# Mutating a nanobody against tubulin-specific chaperone A

Target, tubulin-specific chaperone A from Schizosaccharomyces pombe: MSNTVRSLVIKTNVVKRIIKDVELAHIDINEAEKRVQSKIDNGEDSAEIEHQKFVLKKHLEALPDALVRLRNATNDLESISSDSAYEGTPELEQANEYLEKAKEVIEKEQTNFPTNGYH

Starting nanobody, numbered sequentially along the chain: EVQLLESGGGLVQPGGSLRLSCAASGFTFSSATMSWVRQAPGKGPEWVSGIYGNVPVTYYARSVEGRFTISRDNSKNTLYLQMNSLRAEDTAVYYCAKNRKGAYGPSVGAIAHRGQGTLVTVSS

Computed backbone of the complex, before any changes:
Amino acid sequence: MSNTVRSLVIKTNVVKRIIKDVELAHIDINEAEKRVQSKIDNGEDSAEIEHQKFVLKKHLEALPDALVRLRNATNDLESISSDSAYEGTPELEQANEYLEKAKEVIEKEQTNFPTNGYH
Amino acid sequence: EVQLLESGGGLVQPGGSLRLSCAASGFTFSSATMSWVRQAPGKGPEWVSGIYGNVPVTYYARSVEGRFTISRDNSKNTLYLQMNSLRAEDTAVYYCAKNRKGAYGPSVGAIAHRGQGTLVTVSS
């Protein structure tokens, strides 16, 4: 019995880690934006400004990648969570908690795509 | 009255190329962060690429990195997406999008406005 919950715990921890990656990506982007703008405003060396622009680009690109990974990991965890062997376990309870958290993160990043064009 | 009008979509074979354009008006284009967002049939919208207004930084979803290039011409108030090495999974309606002021754009949640879209079909 305990071997079946090991997969559930591993997949839950993957989801938990990727949620953290999304949070950190937002922080990193915000900090990198400020650094690039500040260095441009202060007239710093062009090579340093180009370096900081590259850092910002990498942080920006990490967020959509993390969201793809989160969606995939969430689907994987949801798929195995239906097994009746897990019923009544604290491991399933935690898996359901992180499934809910992950879906909230995904929804926040994907909602409110505007209707056509006038504002 | 933000207006965004996409063009350049069509039918193309796998491995082919297309260049999308977006004519923008009703706002200060040069300072706006702009994005391309696509929506495949039966799926939710997917952010594709972004370009800052005040800082010349471009960034891409991993699914298109190396194949697509976002660019802008501020003198023409026009946003572009050059799409190379097209695949069947790139089939979608592509939307030109303006980000909310102060929002970075690697997600659809940062989008304030979009156009009507232009259809890209990748099929043999």

All structures and outcomes here were computed, not measured.

## Design 1: Y104L and V108Y

Two mutations changed the binder's CDR3 loop. Tyr104 had hydrogen-bonded to target His26 and packed against Ile29, Glu33 and Leu60, while Val108 had touched target Gln110 and Phe113 and paired backbones with Glu109. After Y104L and V108Y, the binder was predicted to bind more loosely, so the starting sequence remained the current lead. No reliable pose emerged, and neither mutation could be blamed alone.

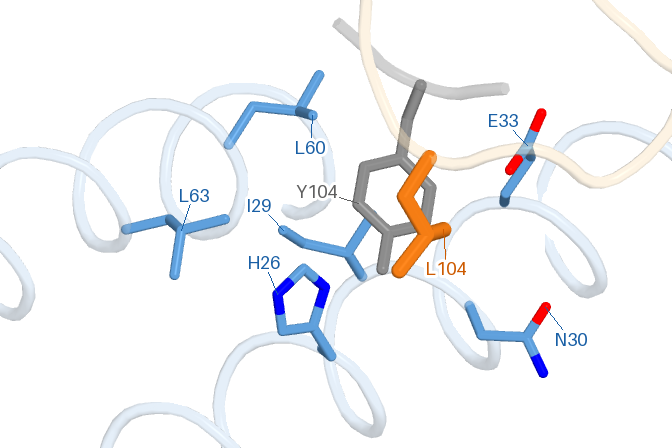
Y104L near target His26, Glu33 and Leu60, with the old side chain gray, the new one orange and target residues blue. Dashes in these pictures mark polar contacts in a single prediction; a bond that most other predictions lack is treated as absent in the text.

## Design 2: T58K and Y104F

T58K changed a CDR2 residue whose backbone had hydrogen-bonded to target Lys57, and Y104F removed the hydroxyl near target His26. Relative to the current lead, the pair was predicted to be very detrimental to binding. The pose was uncertain, though a lysine beside target Lys57 might have been repelled.

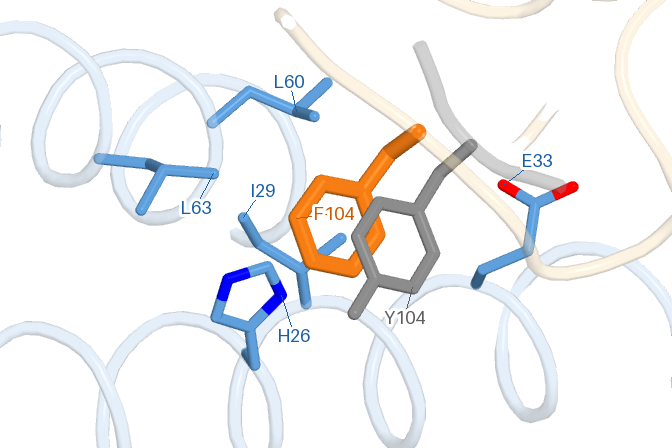
Y104F beside target His26, Ile29 and Glu33.

## Design 3: Y104V and P106M

Y104V removed the ring lying against target Ile29 and Leu60, while P106M replaced a proline touching target Leu60, Leu63 and Pro64. Bearing both, the binder was predicted, with some doubt, to bind less strongly. No dependable contacts were available to explain why.

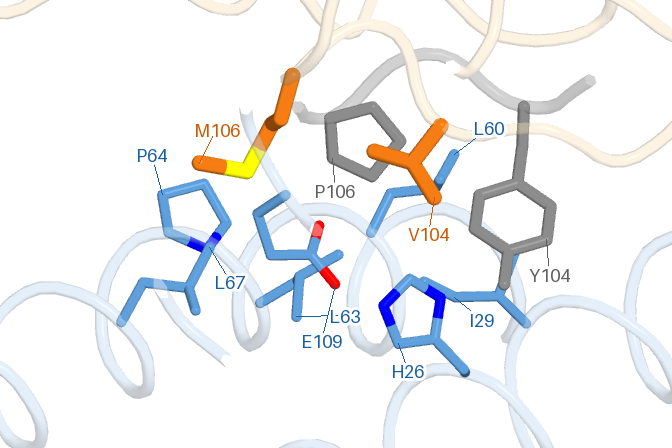
Y104V and P106M with target Ile29, Leu60, Leu63 and Pro64.

## Design 4: G109K

Gly109 in CDR3 had shared a backbone hydrogen bond with target Glu109. After G109K, the binder was expected to bind far more loosely. It could not be placed confidently; perhaps the close approach of the backbones left no room for a long side chain.

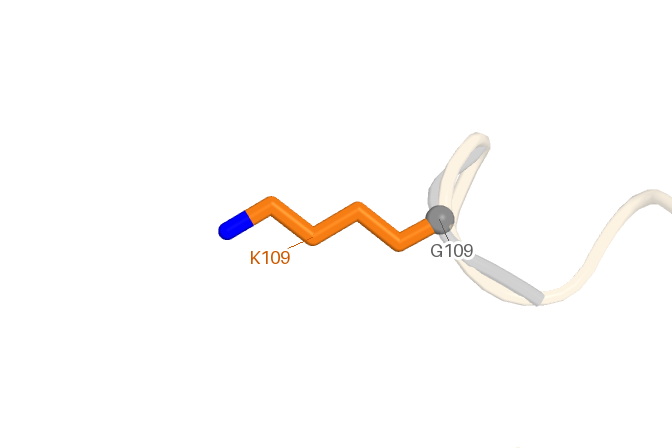
G109K, with the old binder laid onto the new pose.

## Design 5: P106M

This time P106M came alone, replacing the proline on target Leu60, Leu63 and Pro64. It was computed to be roughly neutral for binding and was not kept. The binder adopted a different pose, with Met106 touching target Pro114 and pairing backbones with Asn112. The probable loss in design 3 therefore seemed to involve Y104V.

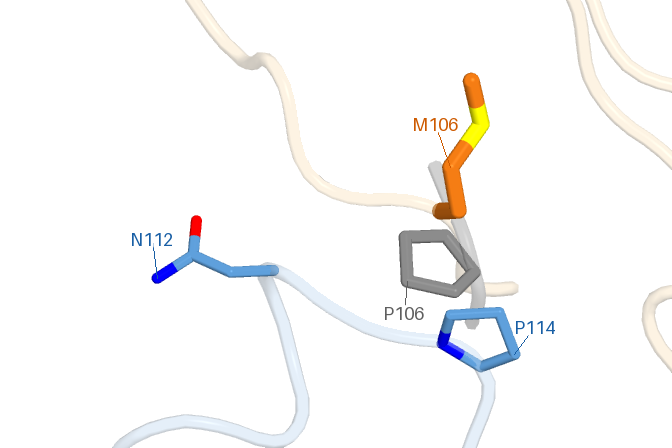
P106M near target Asn112 and Pro114, with the old binder laid onto the new pose.

## Design 6: Y104W

Y104W enlarged the aromatic residue that had hydrogen-bonded to target His26. Bearing it, the binder was predicted to bind with about unchanged strength, and the current lead stood. Trp104 lost that bond but packed against target Ile29, Asn30 and Leu60, which may have compensated.

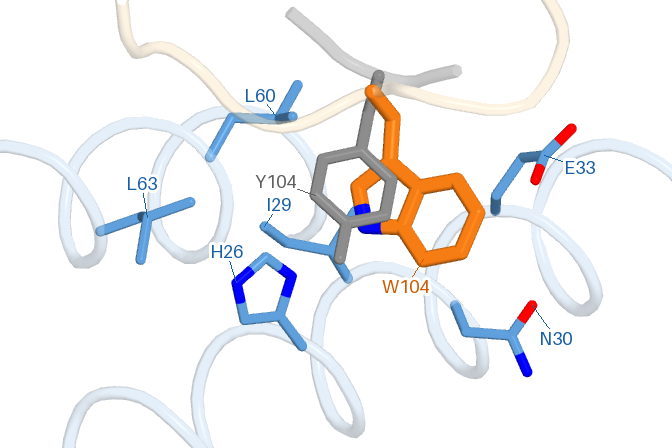
Y104W among target His26, Ile29, Asn30 and Leu60.

## Design 7: Y59G

Tyr59 in CDR2 had rested against target Leu60 and Glu61. After Y59G, the binder was expected to bind more loosely, though this was uncertain. Gly59 only grazed target Lys57 and Glu61, and binder Tyr52 and Tyr104 also lost touch with target Leu60, suggesting that this hydrophobic spot was left less covered.

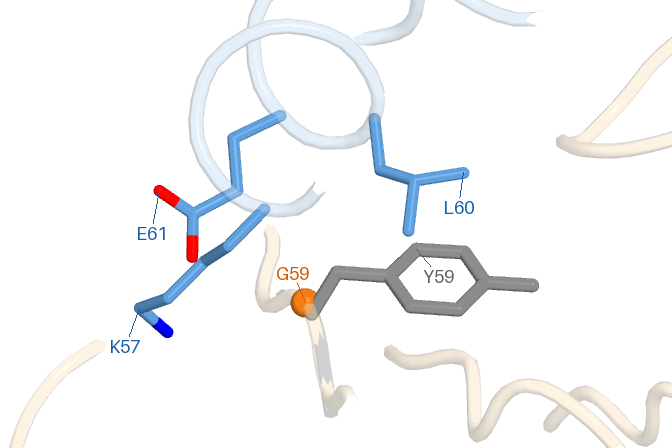
Y59G beside target Lys57, Leu60 and Glu61.

## Design 8: T58H

Binder Thr58 had reached target Lys57 through its backbone. T58H was predicted to be about neutral for binding relative to the current lead and was set aside. His58 lost that bond and only brushed target Glu61, but gains elsewhere, such as binder Val55 meeting target Leu56, may have offset the losses.

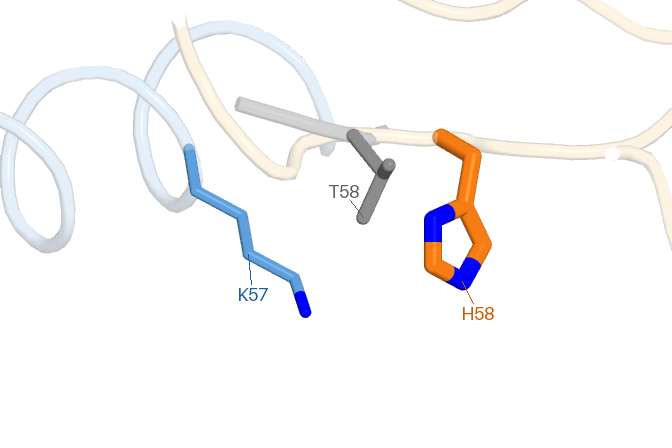
T58H next to target Lys57.

## Design 9: P56G and Y104F

Pro56 in CDR2 had touched target Lys53, and binder Tyr104 had hydrogen-bonded to target His26. Bearing P56G and Y104F, the binder was predicted to bind about as strongly, so neither was kept. In a shifted pose, Gly56 made no lasting contact and Phe104 lay against target Ile29 and Leu60. New framework contacts with target Gly117 and His119 possibly made up the difference.

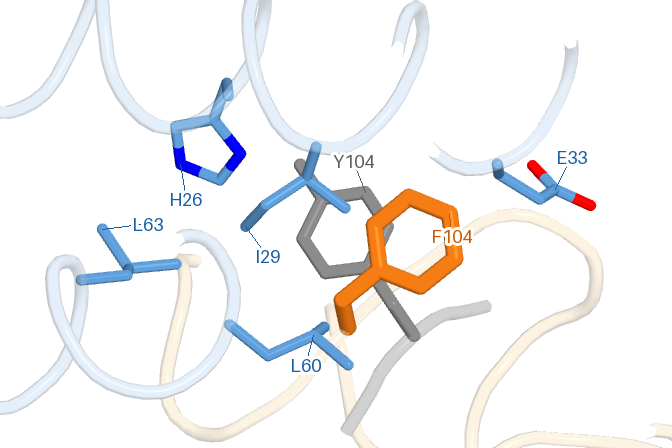
Y104F with target Ile29, Leu60 and Leu63.

## Design 10: Y104F

Alone, Y104F removed just the hydroxyl from the tyrosine bonded to target His26. After this mutation, the binder was expected to bind much as before, leaving the current lead in place. Phe104 touched only target Glu33. The hydroxyl thus seemed dispensable, implicating T58K, alone or in combination, in design 2.

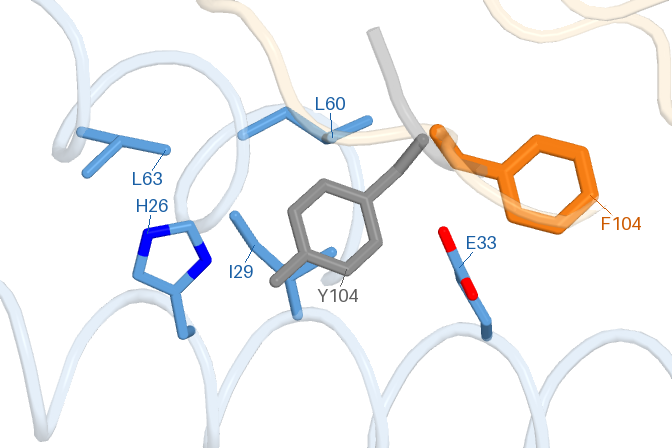
Y104F near target His26 and Glu33.

## Design 11: V57Y and Y59R

In CDR2, Val57 had packed against target Lys53, Leu56 and Lys57, and Tyr59 against target Leu60 and Glu61. Together, V57Y and Y59R were predicted to be highly detrimental to binding. With no trustworthy pose, crowding at binder position 57 and added positive charge near the target's lysines remained guesses.

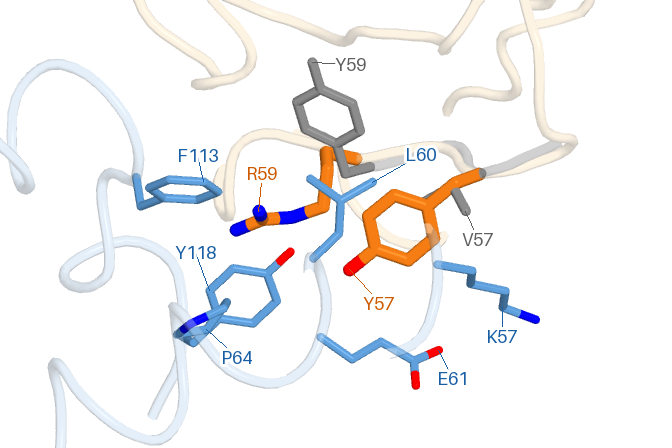
V57Y and Y59R with target Lys57, Leu60 and Glu61, the old binder laid onto the new pose.

## Design 12: Y104L and S107Y

Binder Tyr104 had spanned target His26, Ile29, Glu33 and Leu60, while binder Ser107 had hydrogen-bonded to target Glu109. Bearing Y104L and S107Y, the binder was predicted to bind far more strongly and became the current lead.

Leu104 packed against target Glu33, Leu56 and Leu60, and Tyr107 against target His26, Leu63 and Glu109. Leucine plausibly suited the target's leucine patch, while the new ring covered helical surface beyond serine's reach. Neither mutation could take the credit alone.

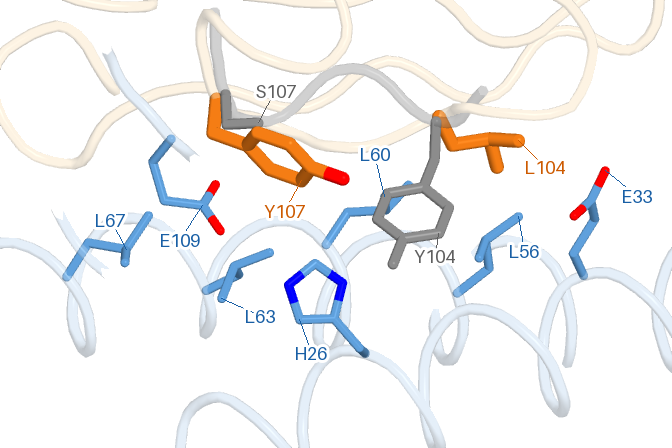
Y104L and S107Y among target His26, Glu33, Leu56, Leu60, Leu63 and Glu109.

## Design 13: L104Y

L104Y restored tyrosine in place of the leucine on target Glu33, Leu56 and Leu60, with binder Tyr107 retained. After this reversal, the binder was predicted to bind far more loosely. Tyr104 hydrogen-bonded to target Asn30 and the His26 backbone, but binder Tyr52 lost its bond to target Glu33. Two large rings near target His26 may have competed for room, making the smaller residue important alongside Tyr107.

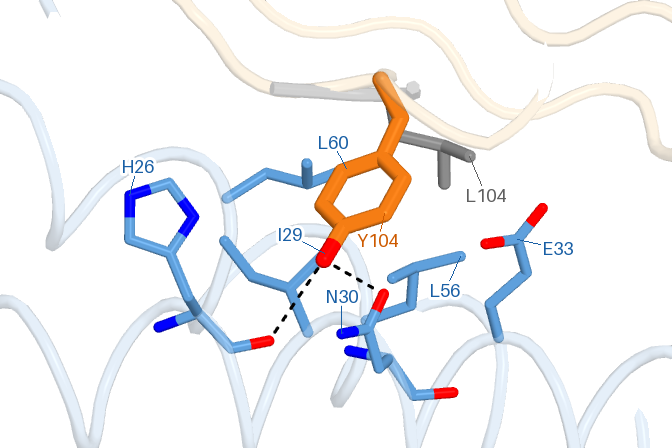
L104Y near target His26, Asn30, Glu33 and Leu60.

## Design 14: L104H

L104H put a polar ring where leucine had touched target Glu33, Leu56 and Leu60. It was computed to be slightly beneficial for binding and joined Tyr107 in the current lead. His104 contacted only target Glu33, whose charge may have favored a polar neighbor. CDR2 also exchanged some contacts, with Val55 gaining target Gln37 and Pro56 gaining target Ile40 and Lys53.

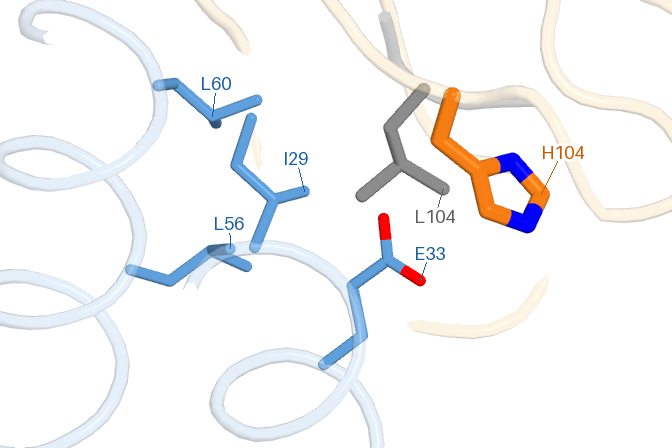
L104H beside target Glu33, Leu56 and Leu60.

## Design 15: Y107D

Binder Tyr107 had lain across target His26, Leu63 and Glu109. Bearing Y107D, the binder was predicted to bind far less strongly. Asp107 touched only target Leu67. Losing the ring's packing probably hurt, as might placing a negative charge near the target's leucines and Glu109.

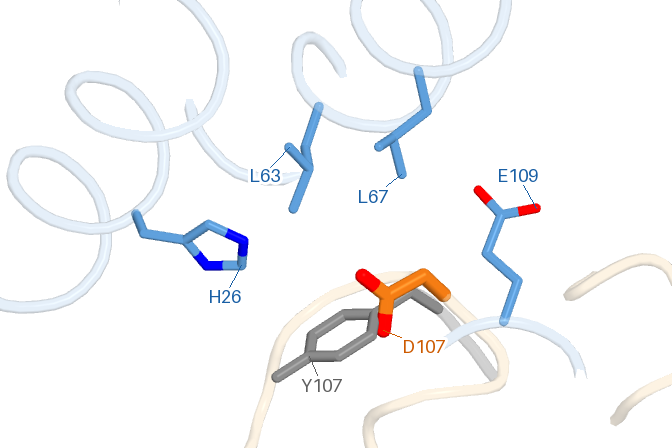
Y107D with target His26, Leu63, Leu67 and Glu109.

## Design 16: V55N

Val55 in CDR2 had nestled against target Val36, Gln37 and Ile40. After V55N, the binder was expected to bind more loosely, so valine stayed. Asn55 hydrogen-bonded to target Lys53 instead, and binder Pro56 lost its contact with target Ile40 and its bond to Lys53. The new polar bonds apparently did not repay the lost hydrophobic packing.

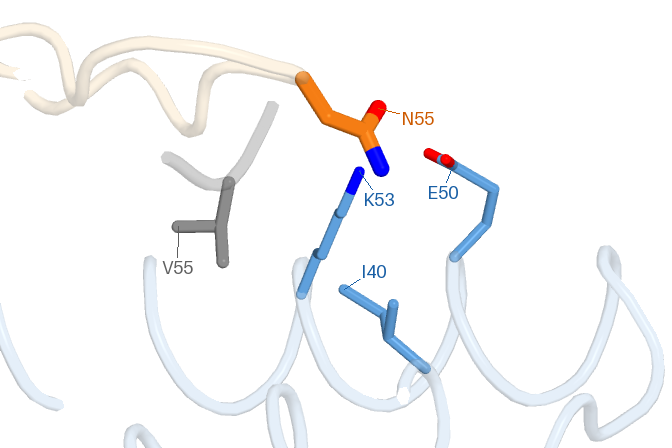
V55N near target Ile40, Glu50 and Lys53, with the old binder laid onto the new pose.

## Design 17: H104N

Binder His104 had touched target Glu33 without a hydrogen bond. Relative to the current lead, H104N was predicted to be beneficial for binding, and it was kept. Asn104 preserved the contact and added a hydrogen bond to Glu33, suggesting that its compact amide was better placed to donate to the carboxylate.

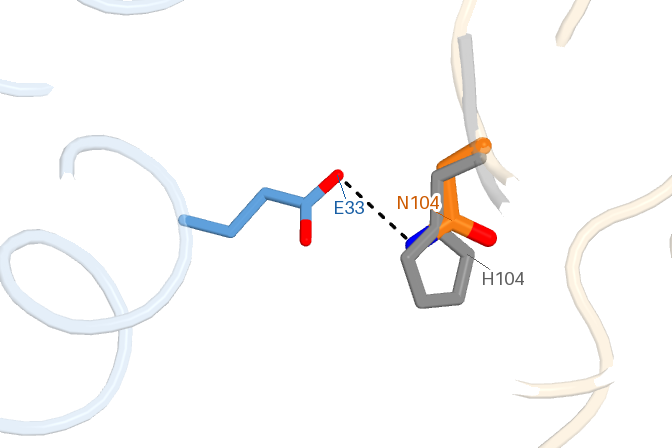
H104N next to target Glu33.

## The final design

The best design overall carried Y104N and S107Y. It had a confidently modelled interface and was predicted to bind far more strongly than the starting nanobody.

Final sequence: EVQLLESGGGLVQPGGSLRLSCAASGFTFSSATMSWVRQAPGKGPEWVSGIYGNVPVTYYARSVEGRFTISRDNSKNTLYLQMNSLRAEDTAVYYCAKNRKGANGPYVGAIAHRGQGTLVTVSS

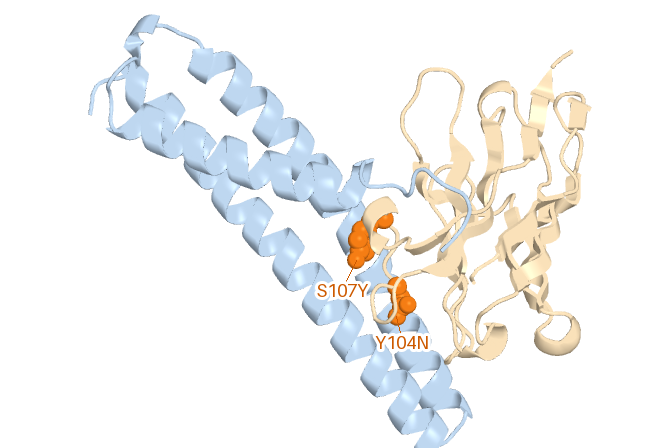
The final complex, with the target pale blue, the binder pale orange and the Y104N and S107Y side chains as orange spheres.

## What this target wanted from a binder

In CDR3, the predictions favored an aromatic residue at position 107, across target His26, Leu63 and Glu109, paired with a compact hydrogen-bond donor at 104, facing target Glu33. They also favored keeping glycine at binder position 109, against the target's backbone.

In CDR2, they favored a hydrophobic residue at 55 for target Val36 and Ile40, and probably a ring at 59 over target Leu60. The final model also kept binder Tyr52 bonded to target Glu33, binder Arg62 in a salt bridge with target Asp65, and binder Val37, Pro45, Tyr95, Val108 and Ile111 around target Phe113, though none of these was tested alone.

The predictions argued against tyrosine at 104 alongside Tyr107, aspartate at 107, lysine at 109, asparagine at 55 and probably glycine at 59. T58K, Y104V, V108Y, V57Y and Y59R appeared only in pairs that fared worse or probably worse, so their individual effects remained unresolved.